Side-chain replacements in a minibinder against an antibiotic biosynthesis monooxygenase

The target was an antibiotic biosynthesis monooxygenase from Actinomycetes. The site combined a largely hydrophobic stretch of strands with neighboring helices and loops. The binder had 64 residues in three helices. All structures and binding outcomes described here were computed rather than measured.

Target sequence: MSDTLSAVPEPDEAKDRRQAASPKEYPGPIVFTVRLRARPDKIEAAERALEKIAGPIRANPDCLEFRVFQDRENPHLFTLLEHWVSVQAVTTHGQRDYMAEYMATKHLIFEDMSGEPVQEIHPLNAAPRAERQPGHGQRR

Starting binder sequence: SSFDRRADFLRHFIISALEQLKNSPKDERKVLESLMDKVFGALRNRDPEKLRRVMKEFFEDFII

Structure prediction before any mutation:
Amino acid sequence: MSDTLSAVPEPDEAKDRRQAASPKEYPGPIVFTVRLRARPDKIEAAERALEKIAGPIRANPDCLEFRVFQDRENPHLFTLLEHWVSVQAVTTHGQRDYMAEYMATKHLIFEDMSGEPVQEIHPLNAAPRAERQPGHGQRR
Amino acid sequence: SSFDRRADFLRHFIISALEQLKNSPKDERKVLESLMDKVFGALRNRDPEKLRRVMKEFFEDFII
Repeated sequence: MSDTLSAVPEPDEAKDRRQAASPKEYPGPIVFTVRLRARPDKIEAAERALEKIAGPIRANPDCLEFRVFQDRENPHLFTLLEHWVSVQAVTTHGQRDYMAEYMATKHLIFEDMSGEPVQEIHPLNAAPRAERQPGHGQRR
Repeated sequence: SSFDRRADFLRHFIISALEQLKNSPKDERKVLESLMDKVFGALRNRDPEKLRRVMKEFFEDFII
């Protein structure tokens, strides 16, 4: 069973990629942003599609955060913020039954889709502000 | 660098996903294998525009 997997990353550089700085798998957690643009007549369909998946996604224990935003001035534009514990969580989530209809229909709703991995700086859960805010203890 | 961090993200994600999907239908794995070839092509040429397009294709076809 010669799987095509044996050819993937088999270039001469395969051994160099196993250096200590290249861990066996992507260290979790993973945060990414998604940008979506609904087709001209599909704003409400986009809103419904995203609402339909948001509940099940948030109920997934490996999903740490799933936020959906719609632009205030152009309602065709949506931004998602997603936070997952691991690569495996994201891959497994994409295979779940609750995603099947969305995956089959997303191109009928959205005309542009993109995303980027990102890293949170100054996490919002940090003690908010005794140190940061204000040099001078101001809420007293 | 930004180029290296994006390439590392794609490589490691795709490798992990391929391992997780090794028993899945062949056409799902073919999409990821094609994307990996494109990542390596962008790396060989240090081509940031190609890497940006691969990132977009990855998210559009596999993540979003």

Initially, binder helix 1 lay against target Y26, I30 and V87 to Q95, while helix 3 and the tail covered target F32, V34 and D112 to P117. Each round modified the best design so far, the incumbent, and was compared with it. Below, target residues are labeled as such; all others belong to the binder.

1. E60Y and D61E altered helix 3. E60 had packed against target H107 and M113, with a backbone hydrogen bond to target K106, which D61 grazed. The pair was predicted to weaken binding and was dropped. Y60 kept the bond but lost target H107, and K56 lost its hydrogen bond to the target M113 backbone, suggesting that the ring unsettled the strand edge.

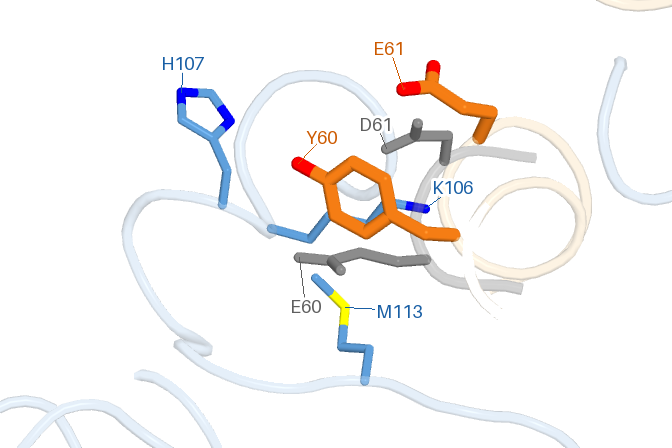
E60Y and D61E near target K106, H107 and M113, with old side chains gray, new ones orange and target residues blue. Each close-up shows one of several predicted models, with close polar atoms joined by dashes; the text follows the consensus of the predictions, so the two can differ.

2. D8A, F9I and H12R in helix 1 accompanied M36H in helix 2. F9 had rested on target Y26 and P117, and H12 on target S22 and Y26; the other two made no steady contact. The calculation favored the set, which became the incumbent. In a shifted pose, I9 retained target P117, R12 brushed target V87, and K56 gained target S114. These contacts did not explain the gain.

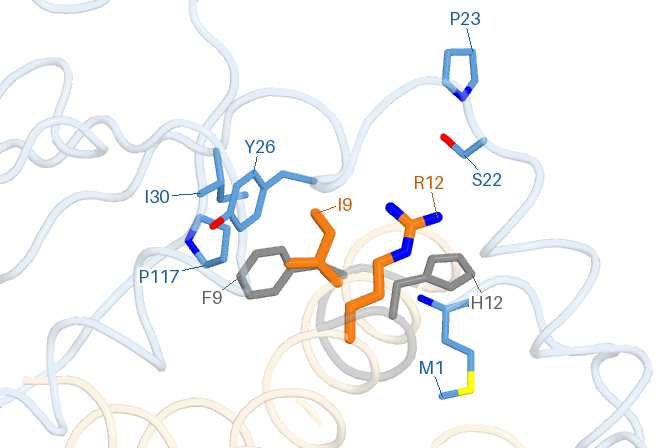
H12R and F9I near target S22, Y26 and P117.

3. L21V shortened a helix 1 residue that grazed target Q95, and F40Q replaced a helix 2 ring then without steady contact. Predicted affinity was essentially unchanged, and the incumbent stayed. V21 still grazed target Q95 and Q40 found no partner, consistent with both being peripheral in this pose.

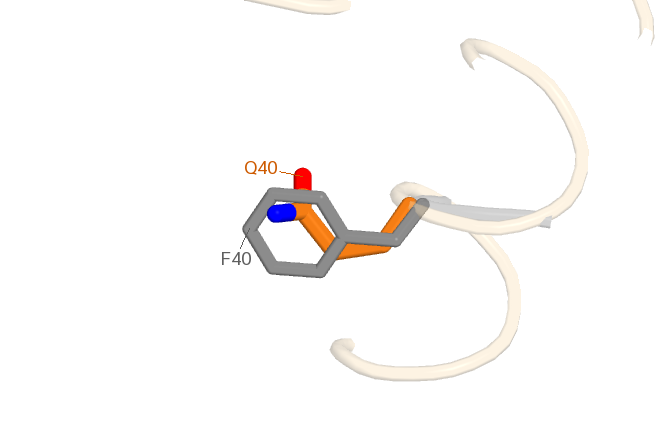
F40Q, with the old binder overlaid on the new pose and no target residue close enough to draw.

4. R11A and S16R fell in helix 1. R11 had no steady partner, whereas S16 packed against target Q88 and T91 and hydrogen-bonded to the latter. The variant was strongly disfavored by the calculation and discarded. It could not be placed reliably; arginine was probably too long for serine's close approach to the target helix.

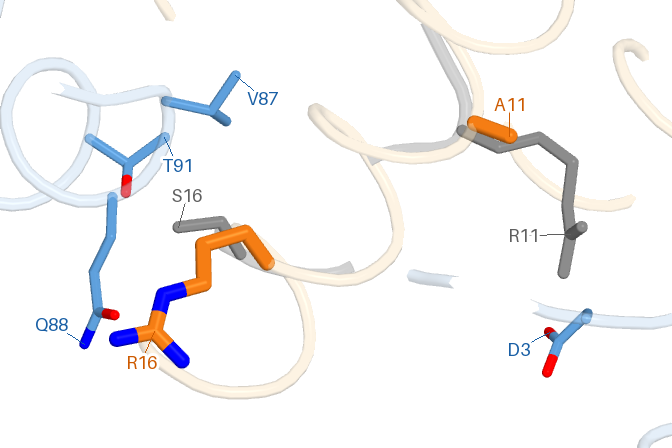
S16R and R11A, overlaid on the earlier pose, near target V87, Q88 and T91.

5. R12F, F13I, S16Y and L21Y remodeled helix 1. F13 had filled a hydrophobic patch of target I30, F32, V87 and V90, S16 had bonded to target T91, and R12 and L21 had made glancing contacts. A large reduction in affinity was expected, and none was kept. I13 lost target F32 and V90, and Y16 lost target T91; packing by F12 on target V87 and Y21 on target Q95 apparently could not compensate.

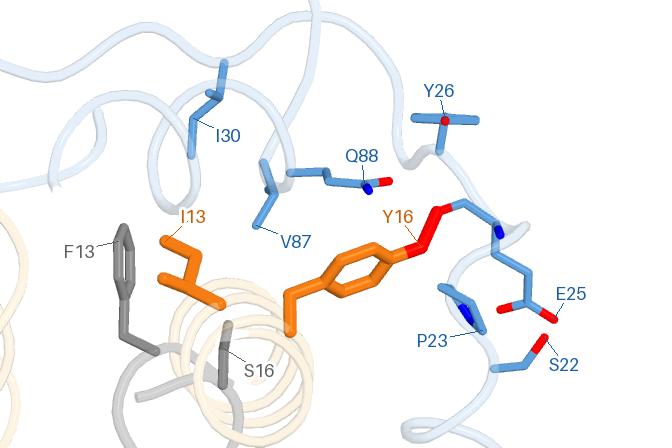
S16Y and F13I near target I30, V87 and Q88.

6. F13L, L21N, F40H and F59V spanned all three helices. F13 had occupied its hydrophobic patch and F59 had covered target F32, G115 and P117, while L21 and F40 touched little or nothing. Binding was predicted to weaken sharply, so the incumbent stood. N21 hydrogen-bonded to target Q95, but L13 reached only target F32 and V87, and V59 only target G115. The smaller side chains probably left this surface underfilled.

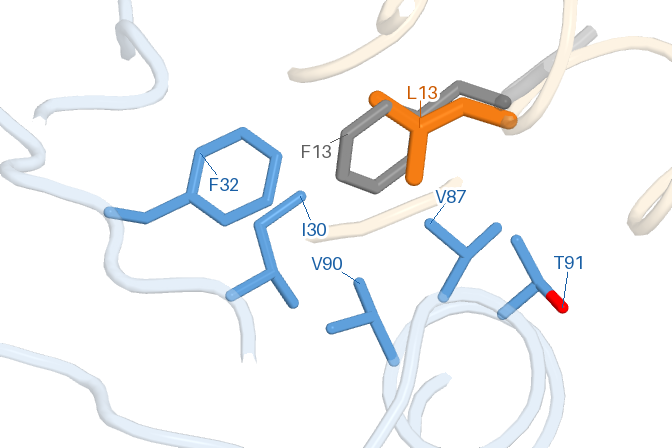
F13L near target I30, F32, V87 and V90.

7. Q20V replaced a helix 1 residue that packed on target T91 and hydrogen-bonded to target T92. I64T replaced the terminal residue, which lay on target V34, M113 and S114. The pair was expected to enhance affinity and was adopted. V20 packed against target T91, T92 and Q95. T64 moved among target F66, L80, M99 and Y102, hydrogen-bonding to target E82 and H93, while H36 and F40 reached target R17. Threonine plausibly suited this partly polar pocket, although its effect was not isolated.

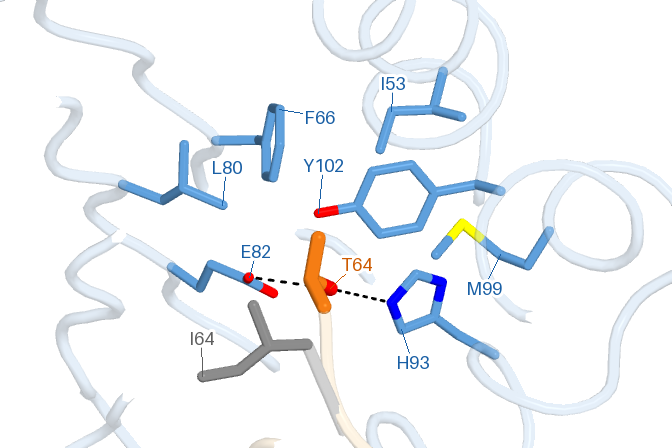
I64T, with the old binder overlaid on the new pose, among target F66, E82, H93 and Y102.

8. E33D shortened a helix 2 residue resting on target R17. K56Y replaced a helix 3 lysine that formed a salt bridge with target D112 and a hydrogen bond to the target M113 backbone. The calculation strongly disfavored the pair, which was set aside. D33 gained a salt bridge with target R17, but Y56 merely packed on target M113. Losing both polar links was the likelier cause.

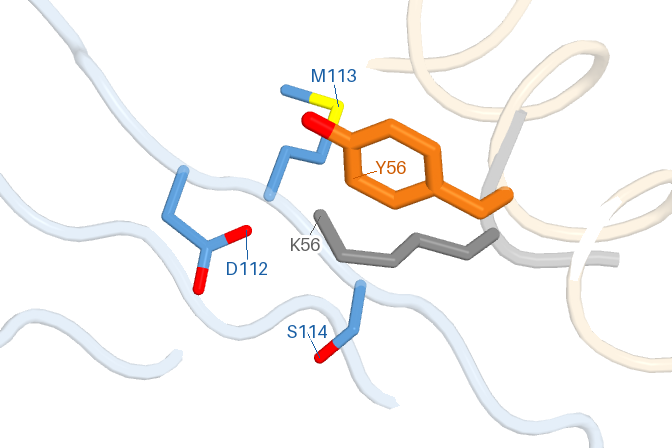
K56Y beside target D112, M113 and S114.

9. R6W, S16Y, H36K and E49N came together. R6 had formed a salt bridge with target E116, S16 had bonded to target T91, H36 had touched target R17, and E49 had no steady partner. The set was predicted to weaken binding greatly and was rejected. No dependable pose emerged; the lost salt bridge, bulk at position 16 and a lysine near target R17 could each have contributed.

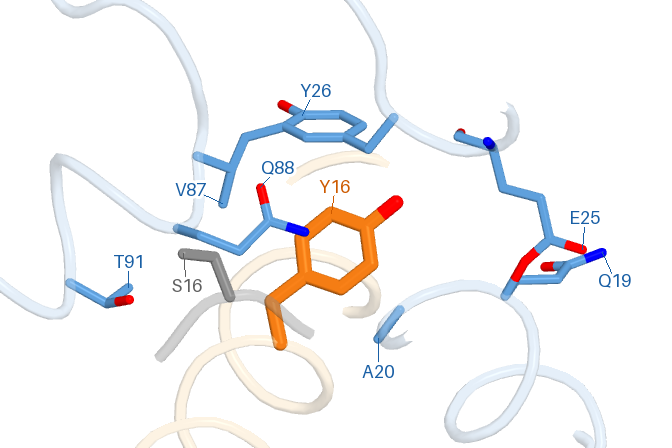
S16Y near target V87, Q88 and T91.

10. F13K exchanged the ring on target I30, F32, V87 and V90, while E28L altered a noncontacting helix 2 position. Affinity was expected to fall steeply, and the incumbent remained. The binding arrangement became uncertain, probably because the hydrophobic patch accommodated a charge poorly.

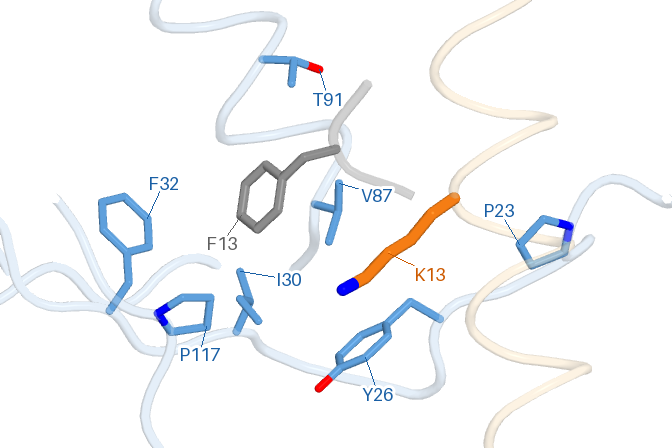
F13K, overlaid on the earlier pose, near target I30, F32 and V87.

11. E60K and I63K modified helix 3. E60 had packed on target M113, near the like-charged target D112, and I63 on target F32 and V90. Strongly disfavored by the calculation, the pair was abandoned. K60 barely reached the target, and K56 lost its hydrogen bond to the target M113 backbone. K63 formed a salt bridge with target E82, which perhaps did not repay burying a charge beside hydrophobic residues.

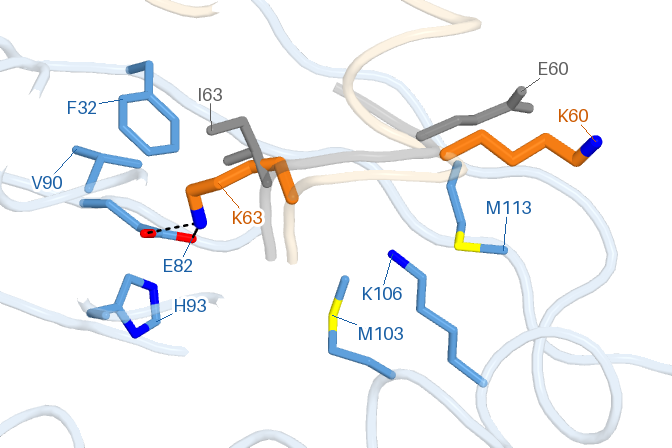
I63K and E60K near target F32, E82, V90 and M113.

12. S16T added a methyl group to the serine bonded to target T91, and F40Y added a hydroxyl to the ring on target R17 and A20. The pair was expected to reduce affinity and was not retained. Y40 gained hydrogen bonds to the backbone of target D16 and R17, but T16 lost its bond to target T91. Even slight enlargement at position 16 may have been costly.

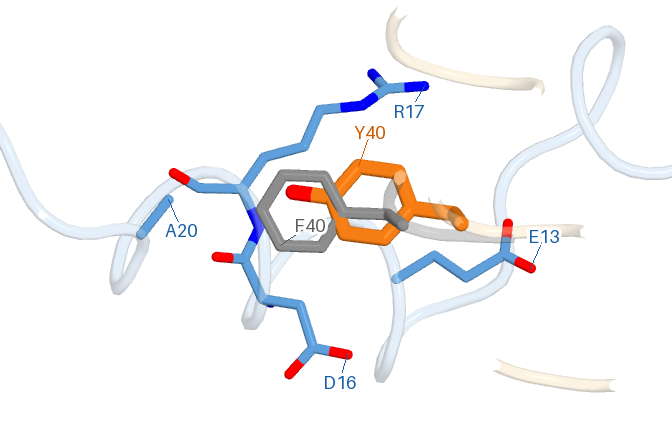
F40Y near target E13, D16, R17 and A20.

13. R12W replaced an arginine by then lying on target P23, E25 and Y26, and E49Y changed a noncontacting helix 3 residue. The calculation was indifferent, leaving the incumbent in place. W12 only skimmed target E25 and V87, and Y49 found no partner, suggesting that the loop contacts of R12 were dispensable.

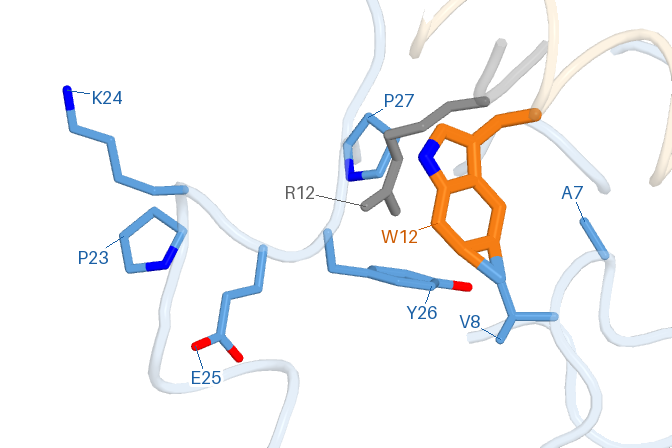
R12W near target P23, E25 and Y26.

14. R11F, R12K, E49D and I63Y were combined. The arginines had touched the target P23 loop, I63 had packed on target F32 and V90, and E49 had been free. Much weaker binding was predicted, and the set was discarded. F11 left the loop, while K12 stayed. Y63 lost target F32 and hydrogen-bonded to target T91, as S16 lost that partner and F13 lost target V90. The larger ring may have displaced helix 1.

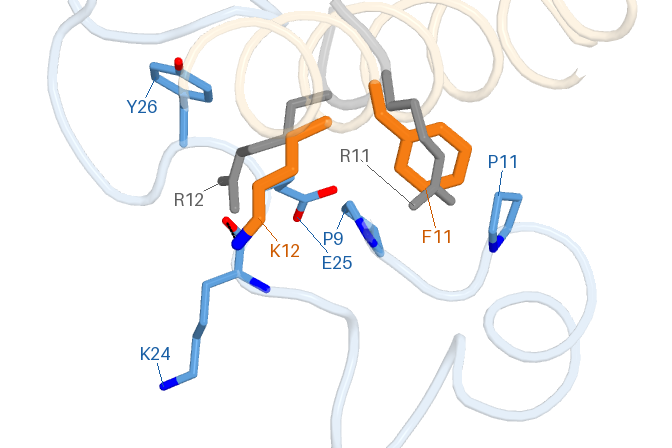
R12K and R11F, with the old binder overlaid on the new pose, near target K24, E25 and Y26.

15. L21F accompanied E33K, R44K and N45Q in helix 2. L21 had touched target Q95, E33 had touched target R17, R44 had formed salt bridges with target E10 and D16, and N45 had no steady partner. Little change in affinity was expected, and the incumbent was kept. F21 retained target Q95, but the other three made no steady contact, implying that these exposed helix 2 interactions contributed little.

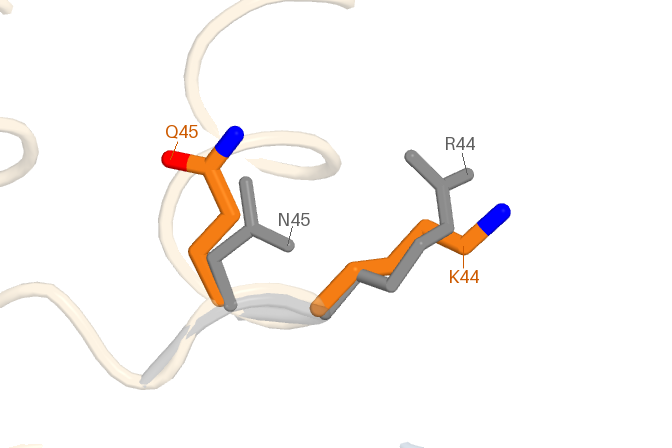
R44K and N45Q, with the old binder overlaid on the new pose and no target residue close enough to draw.

16. R12K, F40I, R44W and F59L replaced residues contacting, respectively, the target's P23 loop, R17 and A20, E10 and D16, and F32, G115 and P117. The calculation heavily disfavored the set, and it was dropped. K12 kept only target Y26, while I40 and W44 disengaged. L59 moved toward target V34 and S114, leaving target F32 and P117, which was probably a major cost.

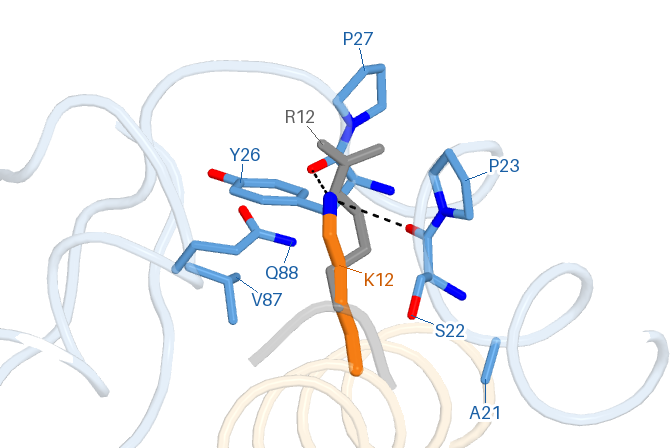
R12K near target P23 and Y26.

17. L21R replaced the leucine on target Q95, and N45Y a helix 2 residue without steady contact. The pair was predicted to strengthen binding and became the incumbent. R21 only grazed target Q95, and Y45 target D12. Elsewhere, E60 regained target H107 and moved away from target D112, while T64 traded target L80 for V34. Any benefit therefore appeared indirect.

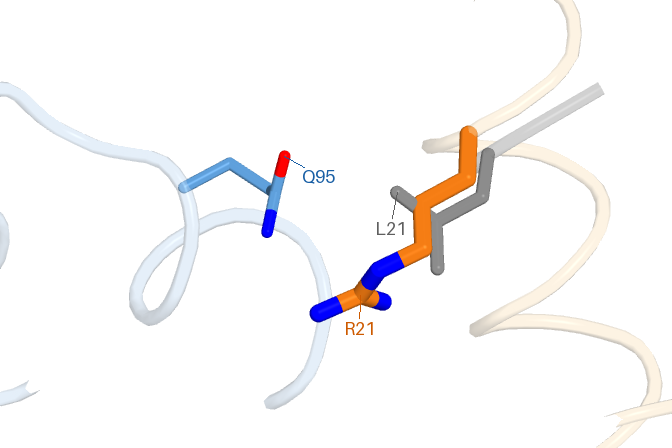
L21R beside target Q95.

18. I9L, R12M and H36M replaced residues on target P117, P23 and R17, respectively, and R53V a noncontacting helix 3 residue. Reduced affinity was expected, so the incumbent stayed. L9 added target I30, M12 moved to target P27, and M36 barely reached target R17. E60 lost target H107 and T64 lost target V34, possibly undoing the preceding gain.

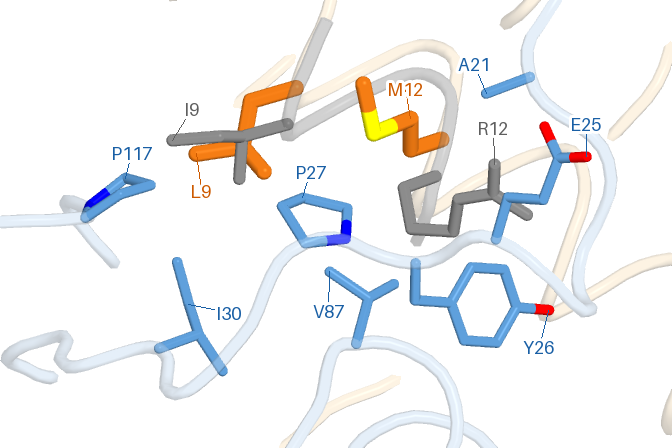
R12M and I9L near target P27, I30 and P117.

19. I9V, R11E and E19M in helix 1 accompanied F59K. I9 had touched target P117, R11 had hydrogen-bonded to the target A21 backbone, E19 had grazed target Q88, and F59 had covered target F32, G115 and P117. Binding was predicted to weaken markedly, and the set was rejected. V9 kept its contact, but E11 lost the bond, M19 disengaged, and K59 turned toward target V34, M113 and S114. Loss of the ring's packing was again a likely cause.

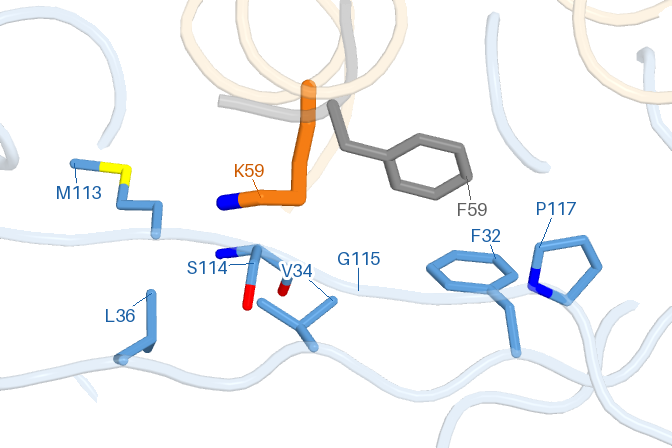
F59K near target F32, V34, M113 and P117.

The best design came from round 17 and carried D8A, F9I, H12R, Q20V, L21R, M36H, N45Y and I64T. It was strongly favored over the start by the calculation, with a confidently modeled interface.

Final binder sequence: SSFDRRAAILRRFIISALEVRKNSPKDERKVLESLHDKVFGALRYRDPEKLRRVMKEFFEDFIT

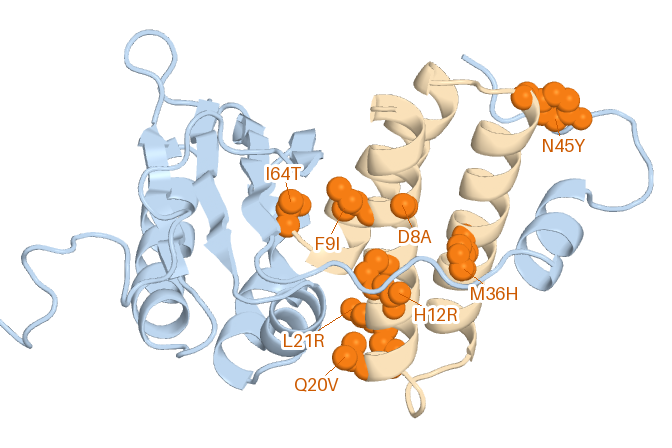
The final complex, with the target pale blue, the binder pale orange and side chains differing from the start as orange spheres.

Because replacements always came in groups, individual preferences remained inferences. The predictions favored phenylalanine at positions 13 and 59 and isoleucine at 63, all converging on target F32 and its hydrophobic neighbors. Around them, they favored a small serine at 16 bonded to target T91, lysine at 56 paired with target D112, and retention of E60 and probably R6. V20 and T64 were favored jointly, although the terminal contacts varied between models. Positions 12, 21 and the exposed face of helix 2 appeared more tolerant. The changes to avoid, by these predictions, were shrinking either central ring, placing charge at 13, 59 or 63, enlarging 16 or 63, and giving up the polar links of K56.